Researcher: The target is an ESAT-6-like protein from Nocardioides: MEQVQVMHAAFAKAKDDVHDAAERLRTDRSQIDGRVRGFLDSGWSGEAADSFSEAWEEWKESAGEVLAGLTAMRELLDETHRDFIASDDSSQQRLDALSARIIDRLG

The starting binder is an antibody Fv: VH: EVQLVQSGAEVKKPGASVKVSCKASGYTFTAYVMHWVRQAPGQGLEWIGGIKTKKGETYYRRKFQGRVTMTADTSTSTVYMELSSLRSEDTAVYYCARSDRPFSFTYIELDYWGQGTLVTVSS VL: DVQVTQSPSSLSASVGDRVTITCRSSQSLKEKINFNGLSWYLHKPGKAPQLLIYDVSKRASGVPDRFSGSGSGTDFTLTISSLQPEDFATYYCLQDLFRSLTFGQGTKVEIK

Where do they meet?

Modeller: On a helical surface running from R26 to E75. It includes an acidic stretch (D50, E54, E57, E61), arginines R26, R29 and R37, and a nonpolar patch at G64, L67 and A68. Target residues have no prefix, while H: and L: mark the binder's heavy and light chains, each numbered sequentially. Every structure and binding outcome here is computed rather than measured.

Researcher: H:Y59 grazes E61, and H:R101 in CDR-H3 rests against the like-charged R37. How does H:Y59W+H:R101D alter the way the binder recognises the target?

Modeller: Recognition is predicted to worsen. No reliable pose emerges. Aspartate might seem to suit R37, but the target also has acids nearby, and either edit could be responsible.

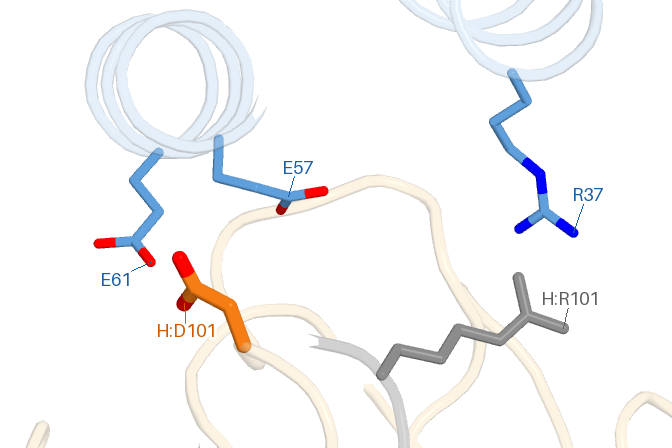
H:R101D overlaid on the earlier pose near R37, E57 and E61, with the old side chain gray, the new one orange and target residues blue. Each close-up shows one of several predicted models, with close polar atoms joined by dashes; the description keeps to bonds found in a majority of the models.

Researcher: H:F103 lies against D50, S53, E54 and E57. If we introduced H:F103E, should we expect the binder to improve?

Modeller: No, expect a decline. The binder's placement is uncertain, but the edit probably removes a broad packing surface and puts negative charge among acids.

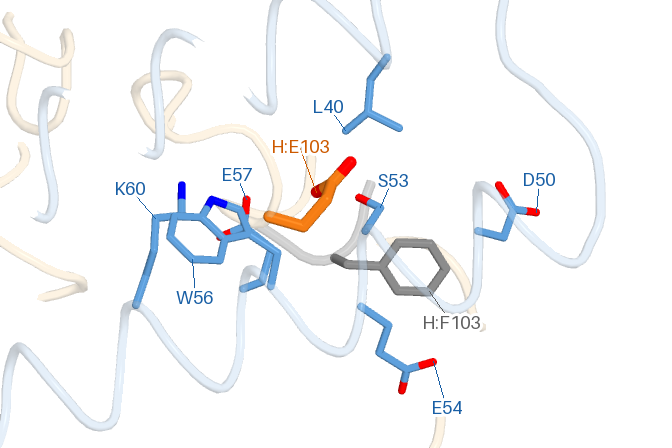
H:F103E overlaid on the earlier pose beside D50, S53, E54 and E57.

Researcher: H:R101 meets R37, while L:N34 in CDR-L1 only brushes R29. Is H:R101F+L:N34F an improvement over the best design so far?

Modeller: No, it's a predicted step backward. There is no dependable pose to inspect. Bulky nonpolar rings may suit these charged surroundings poorly, though their effects can't be separated.

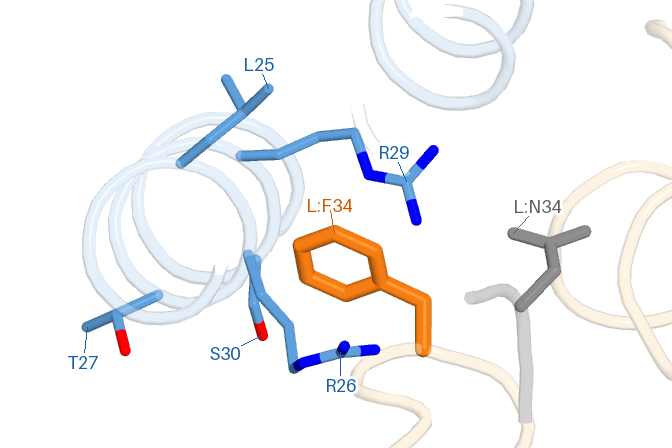
L:N34F overlaid on the earlier pose near R26, R29 and S30.

Researcher: H:F103 covers the acidic stretch, and H:Y107 hydrogen-bonds to D33. What happens to binding with H:F103L+H:Y107R?

Modeller: It is predicted to go down. The new contacts are unresolved, but stripping aromatic rings from CDR-H3 plausibly costs packing.

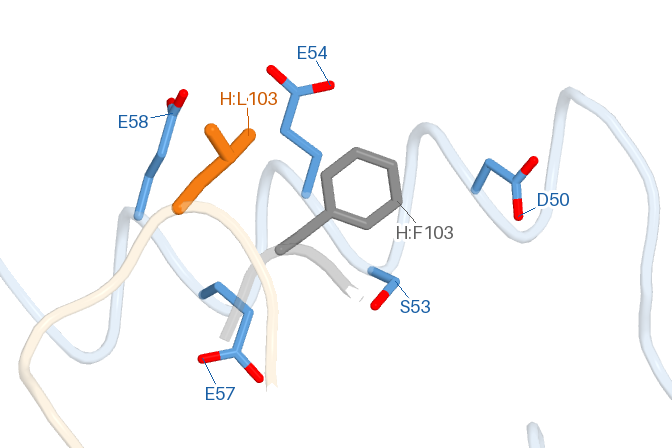
H:F103L beside D50, S53, E54 and E57.

Researcher: L:K32 makes a backbone hydrogen bond with R26. Is the interaction likely to be reinforced by L:K32E?

Modeller: No, the prediction leaves it about as is. That bond survives, perhaps because it depends little on side-chain charge. Elsewhere, H:Y107 gains packing against K60 and L:I33 against T71, while L:E31 loses its salt bridge to R74.

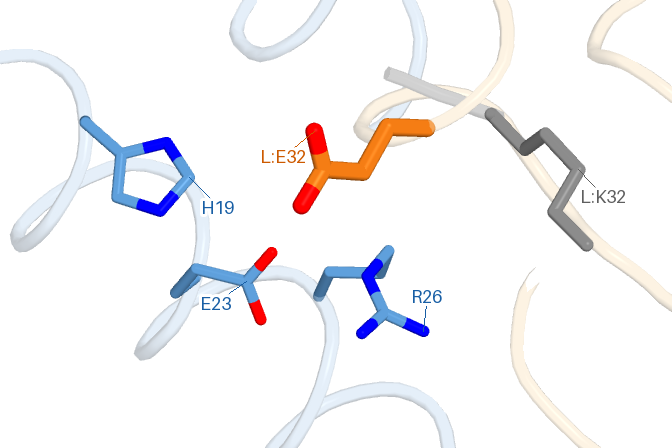
L:K32E near H19, E23 and R26.

Researcher: L:F98 in CDR-L3 sits over G64 and E65. How does L:F98N alter recognition?

Modeller: Predicted recognition worsens. No trustworthy pose results. Glycine leaves room for a flat ring against a helix, and a small polar asparagine probably can't fill that space.

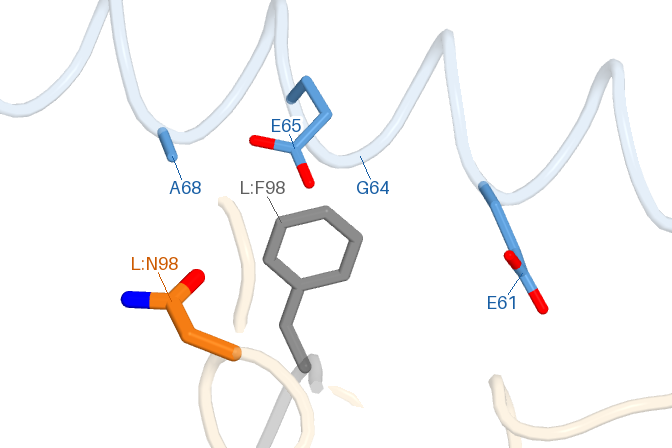
L:F98N beside G64, E65 and A68.

Researcher: H:F103L+L:F98Y changes both the ring on the acidic stretch and the ring over G64. Should we expect improvement?

Modeller: No, expect weaker binding. The geometry stays unsettled. Leucine may cover too little surface, or tyrosine's hydroxyl may fit poorly, but neither edit is tested alone.

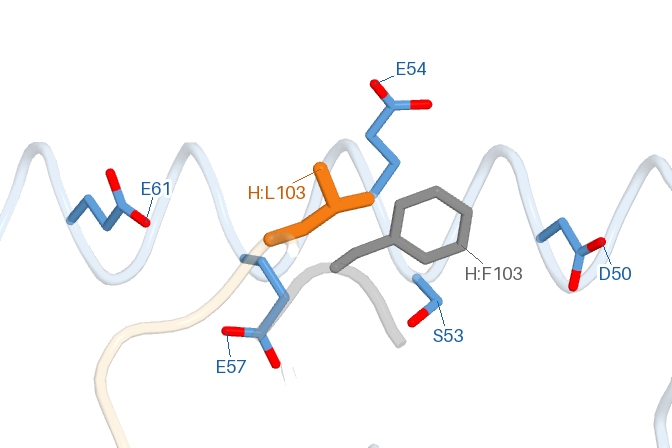
H:F103L overlaid on the earlier pose near D50, E54 and E57.

Researcher: Neither H:A31 in CDR-H1 nor L:F35 in CDR-L1 touches the target consistently. Is H:A31K+L:F35E an improvement over the best design so far?

Modeller: Yes, a predicted improvement, and both edits carry forward. H:K31 packs against D50 and forms a salt bridge with it, while L:E35 leans on R26. H:S104 gains packing against E57, though H:T106 loses a hydrogen bond to K60. Each new residue meets an opposite charge, which likely helps, but neither can take sole credit.

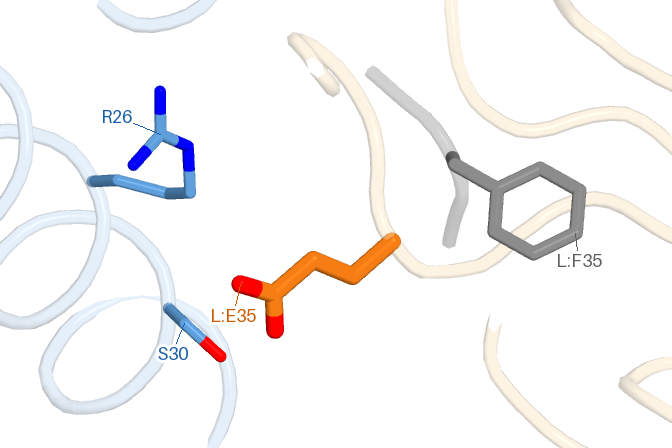
L:F35E beside R26 and S30.

Researcher: H:V33, in CDR-H1, also lacks a lasting target contact. What happens to binding with H:V33N?

Modeller: It is predicted to go up, so this edit joins the best design so far. H:N33 makes no steady contact either. Elsewhere, H:R101 gains a salt bridge to D33, H:K54 packs against E54, and H:T106 gains a backbone hydrogen bond with K60. A like-charge approach between H:E57 and E61 disappears, as does the bridge from H:K55 to E58. The effect seems indirect, perhaps through how the loops settle.

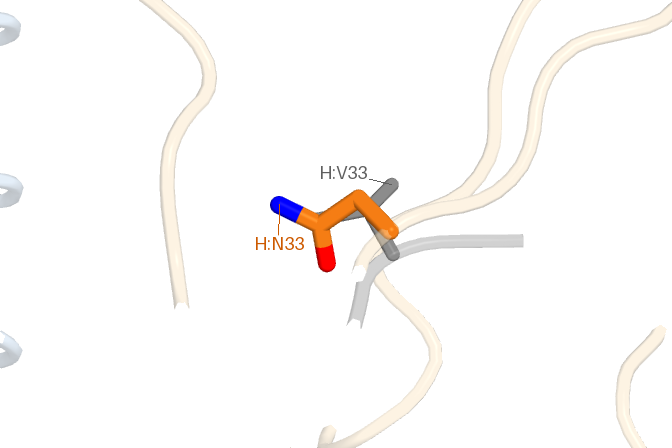
H:V33N, with no target residue close enough to draw.

Researcher: In this design L:K32 still has its backbone bond with R26. Is the interaction likely to be reinforced by L:K32E now?

Modeller: No, it is predicted to be undermined. L:E32 exchanges that bond for a hydrogen bond to H19 and a salt bridge to R74. Meanwhile H:T106 loses its hold on K60, and H:S104 its packing against E57. The new partners may draw the binder away from its CDR-H3 contacts, so an edit tolerated in one background can cost in another.

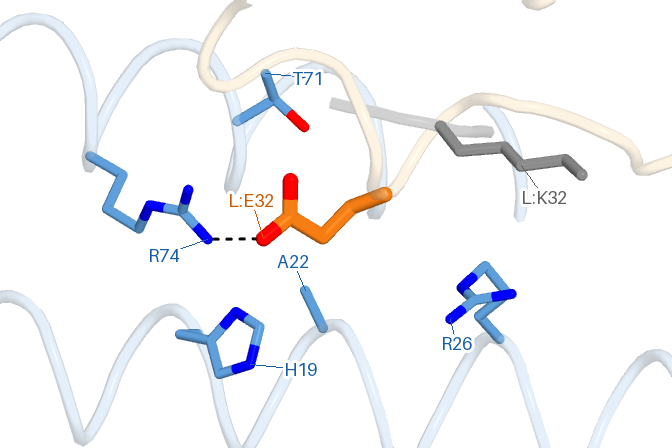
L:K32E near H19, R26 and R74.

Researcher: L:K30 skims T71 and R74, and L:N34 now hydrogen-bonds to R29. How does L:K30Y+L:N34D alter recognition?

Modeller: Modelled recognition worsens. L:Y30 rests on R74, and L:D34 lies against L67 without the bond to R29. L:I33 also loses its backbone bond with R29, although L:N36 gains a hydrogen bond there. A carboxylate beside leucine may be costly, but the tyrosine could contribute too.

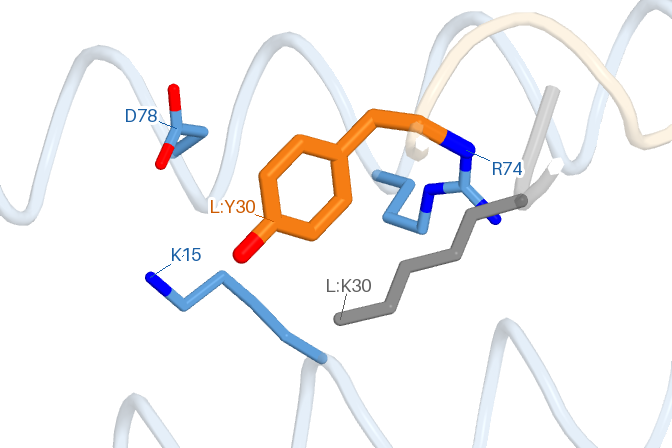
L:K30Y near K15, R74 and D78, with the old binder overlaid on the new pose.

Researcher: H:R101 now bridges to D33 and E57, despite nearby R37 and K60, and H:F103 still covers the acidic stretch. If we introduced H:R101D+H:F103H, should we expect improvement?

Modeller: No, expect a steep decline. The binder can't be placed with confidence. Aspartate would likely repel the arginine's acidic partners, and histidine offers a smaller, more polar ring.

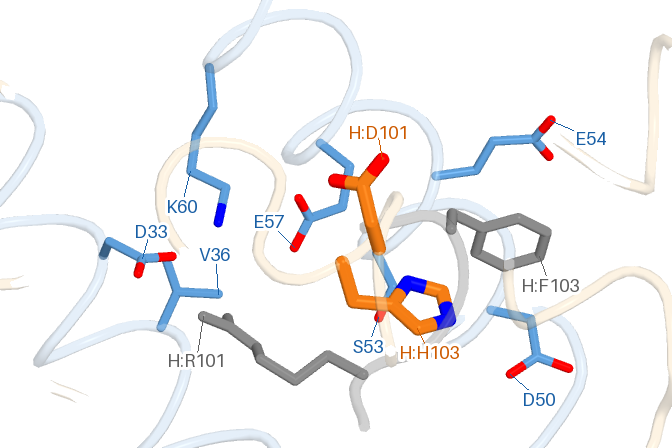
H:R101D+H:F103H overlaid on the earlier pose near D33, D50, E54 and E57.

Researcher: The framework residue L:Y54 just reaches R37. Is L:Y54W an improvement over the best design so far?

Modeller: No, it's a large predicted step backward. No convincing pose appears, and so faint a contact doesn't explain the drop. The larger ring might crowd neighbouring loops.

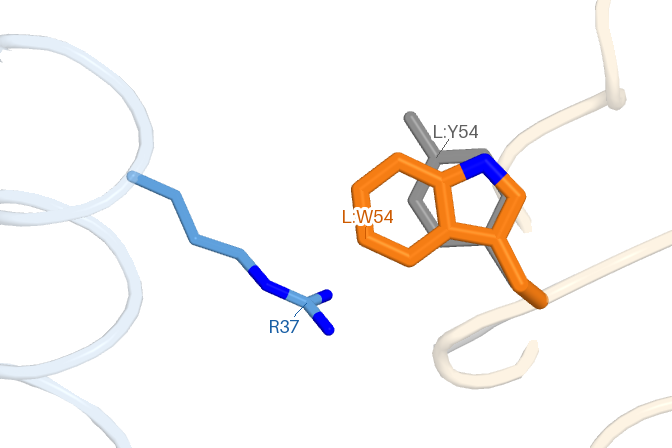
L:Y54W overlaid on the earlier pose beside R37.

Researcher: H:R101K keeps the positive charge that pairs with D33 and E57. What happens to binding?

Modeller: It is expected to go down. Lysine still lies against R37 but forms no salt bridge, and H:Y107 loses its packing against D33. Charge alone seems insufficient, probably because arginine's broad guanidinium group can span partners that lysine's amine cannot.

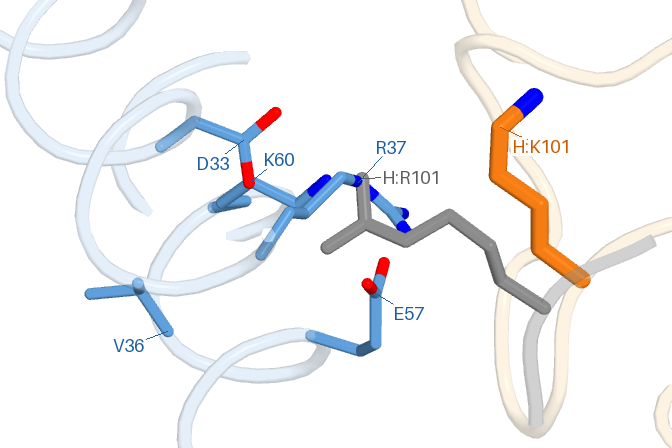
H:R101K among D33, R37, E57 and K60.

Researcher: H:T106 has packing and a backbone bond with K60, beside H:F103 on the acidic stretch. Is the interaction likely to be reinforced by H:F103T+H:T106G?

Modeller: No, it is predicted to be severely undermined. H:T103 only grazes E57 and K60, H:G106 has no stable contact, and H:R101 loses its bridge to D33 and its packing against R37. Shrinking both side chains plausibly loosens the whole loop.

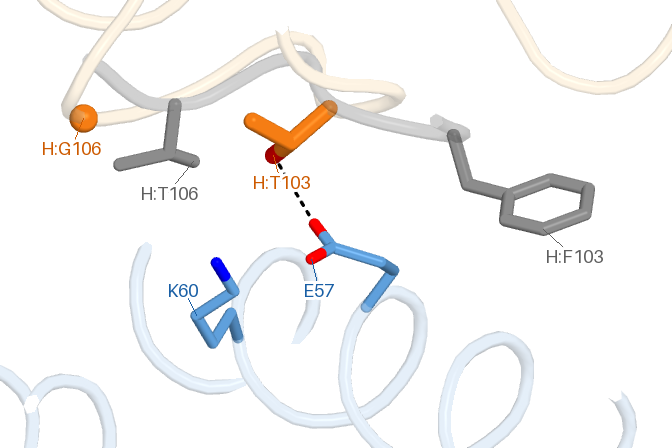
H:F103T+H:T106G near E57 and K60, with the old binder overlaid on the new pose.

Researcher: H:Y107 now nestles against S30, D33 and K60, while H:F103 spans D50 to E57. How does H:F103Y+H:Y107R alter recognition?

Modeller: Computed recognition worsens. H:Y103 keeps most of the ring's packing and adds a hydrogen bond to D50, but H:R107 finds no steady partner, and H:R101 loses its bridge to D33. That points toward H:Y107R, without isolating it.

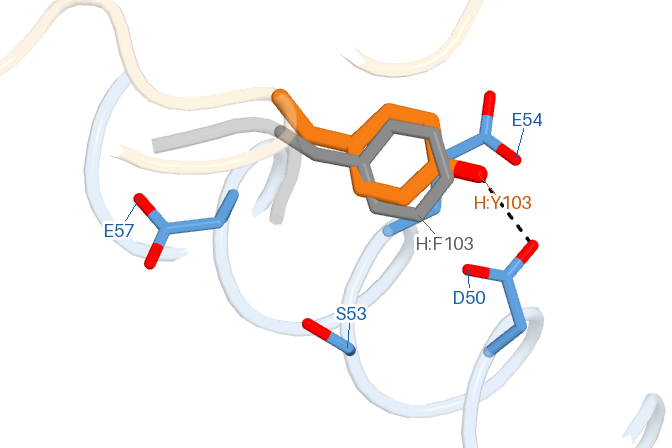
H:F103Y beside D50, S53, E54 and E57.

Researcher: L:K30 lightly touches T71 and R74, and L:E31 sits near the like-charged E75. If we introduced L:K30Q+L:E31R, should we expect improvement?

Modeller: No, expect a large decline. L:R31 does bridge to E75, but L:Q30 makes no lasting contact, H:T106 loses its grip on K60, and H:S104 its packing against E57. A peripheral bridge may not repay those losses, though they don't fully explain the size of the drop.

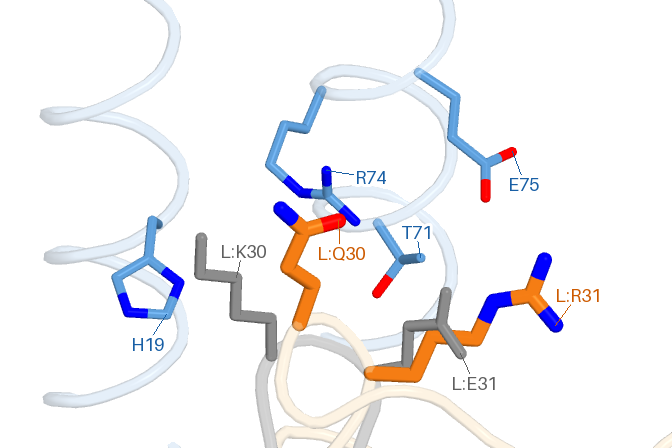
L:K30Q+L:E31R near T71, R74 and E75.

Researcher: Which design is best overall?

Modeller: H:A31K+H:V33N+L:F35E, which is predicted to bind far better than the start, with moderate confidence in its interface. Its sequence is: VH: EVQLVQSGAEVKKPGASVKVSCKASGYTFTKYNMHWVRQAPGQGLEWIGGIKTKKGETYYRRKFQGRVTMTADTSTSTVYMELSSLRSEDTAVYYCARSDRPFSFTYIELDYWGQGTLVTVSS VL: DVQVTQSPSSLSASVGDRVTITCRSSQSLKEKINENGLSWYLHKPGKAPQLLIYDVSKRASGVPDRFSGSGSGTDFTLTISSLQPEDFATYYCLQDLFRSLTFGQGTKVEIK

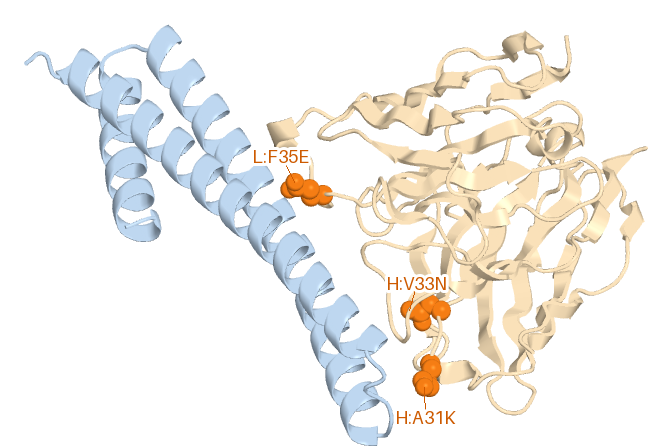
The final complex, with the target pale blue, the binder pale orange and side chains that differ from the start as orange spheres.

Researcher: What does this target want from a binder?

Modeller: The predictions favor a CDR-H3 with arginine at H:101 between D33 and E57, phenylalanine at H:103 on the acidic stretch, small polar H:S104 and H:T106 at E57 and K60, and tyrosine at H:107. Around G64, they favor nonpolar packing from L:I33 and L:F98.

Around that core they favor complementary charges: H:K31, H:K52, H:K54 and L:R99 facing the acids, L:E35 by R26, and H:E109 and L:D55 by R37. Asparagine at H:33 appears to help indirectly.

They argue against an acid at H:103, lysine at H:101, a small polar residue at L:98 and tryptophan at L:54. They also disfavor salt bridges to R74 or E75 that come at the expense of CDR-H3 contacts.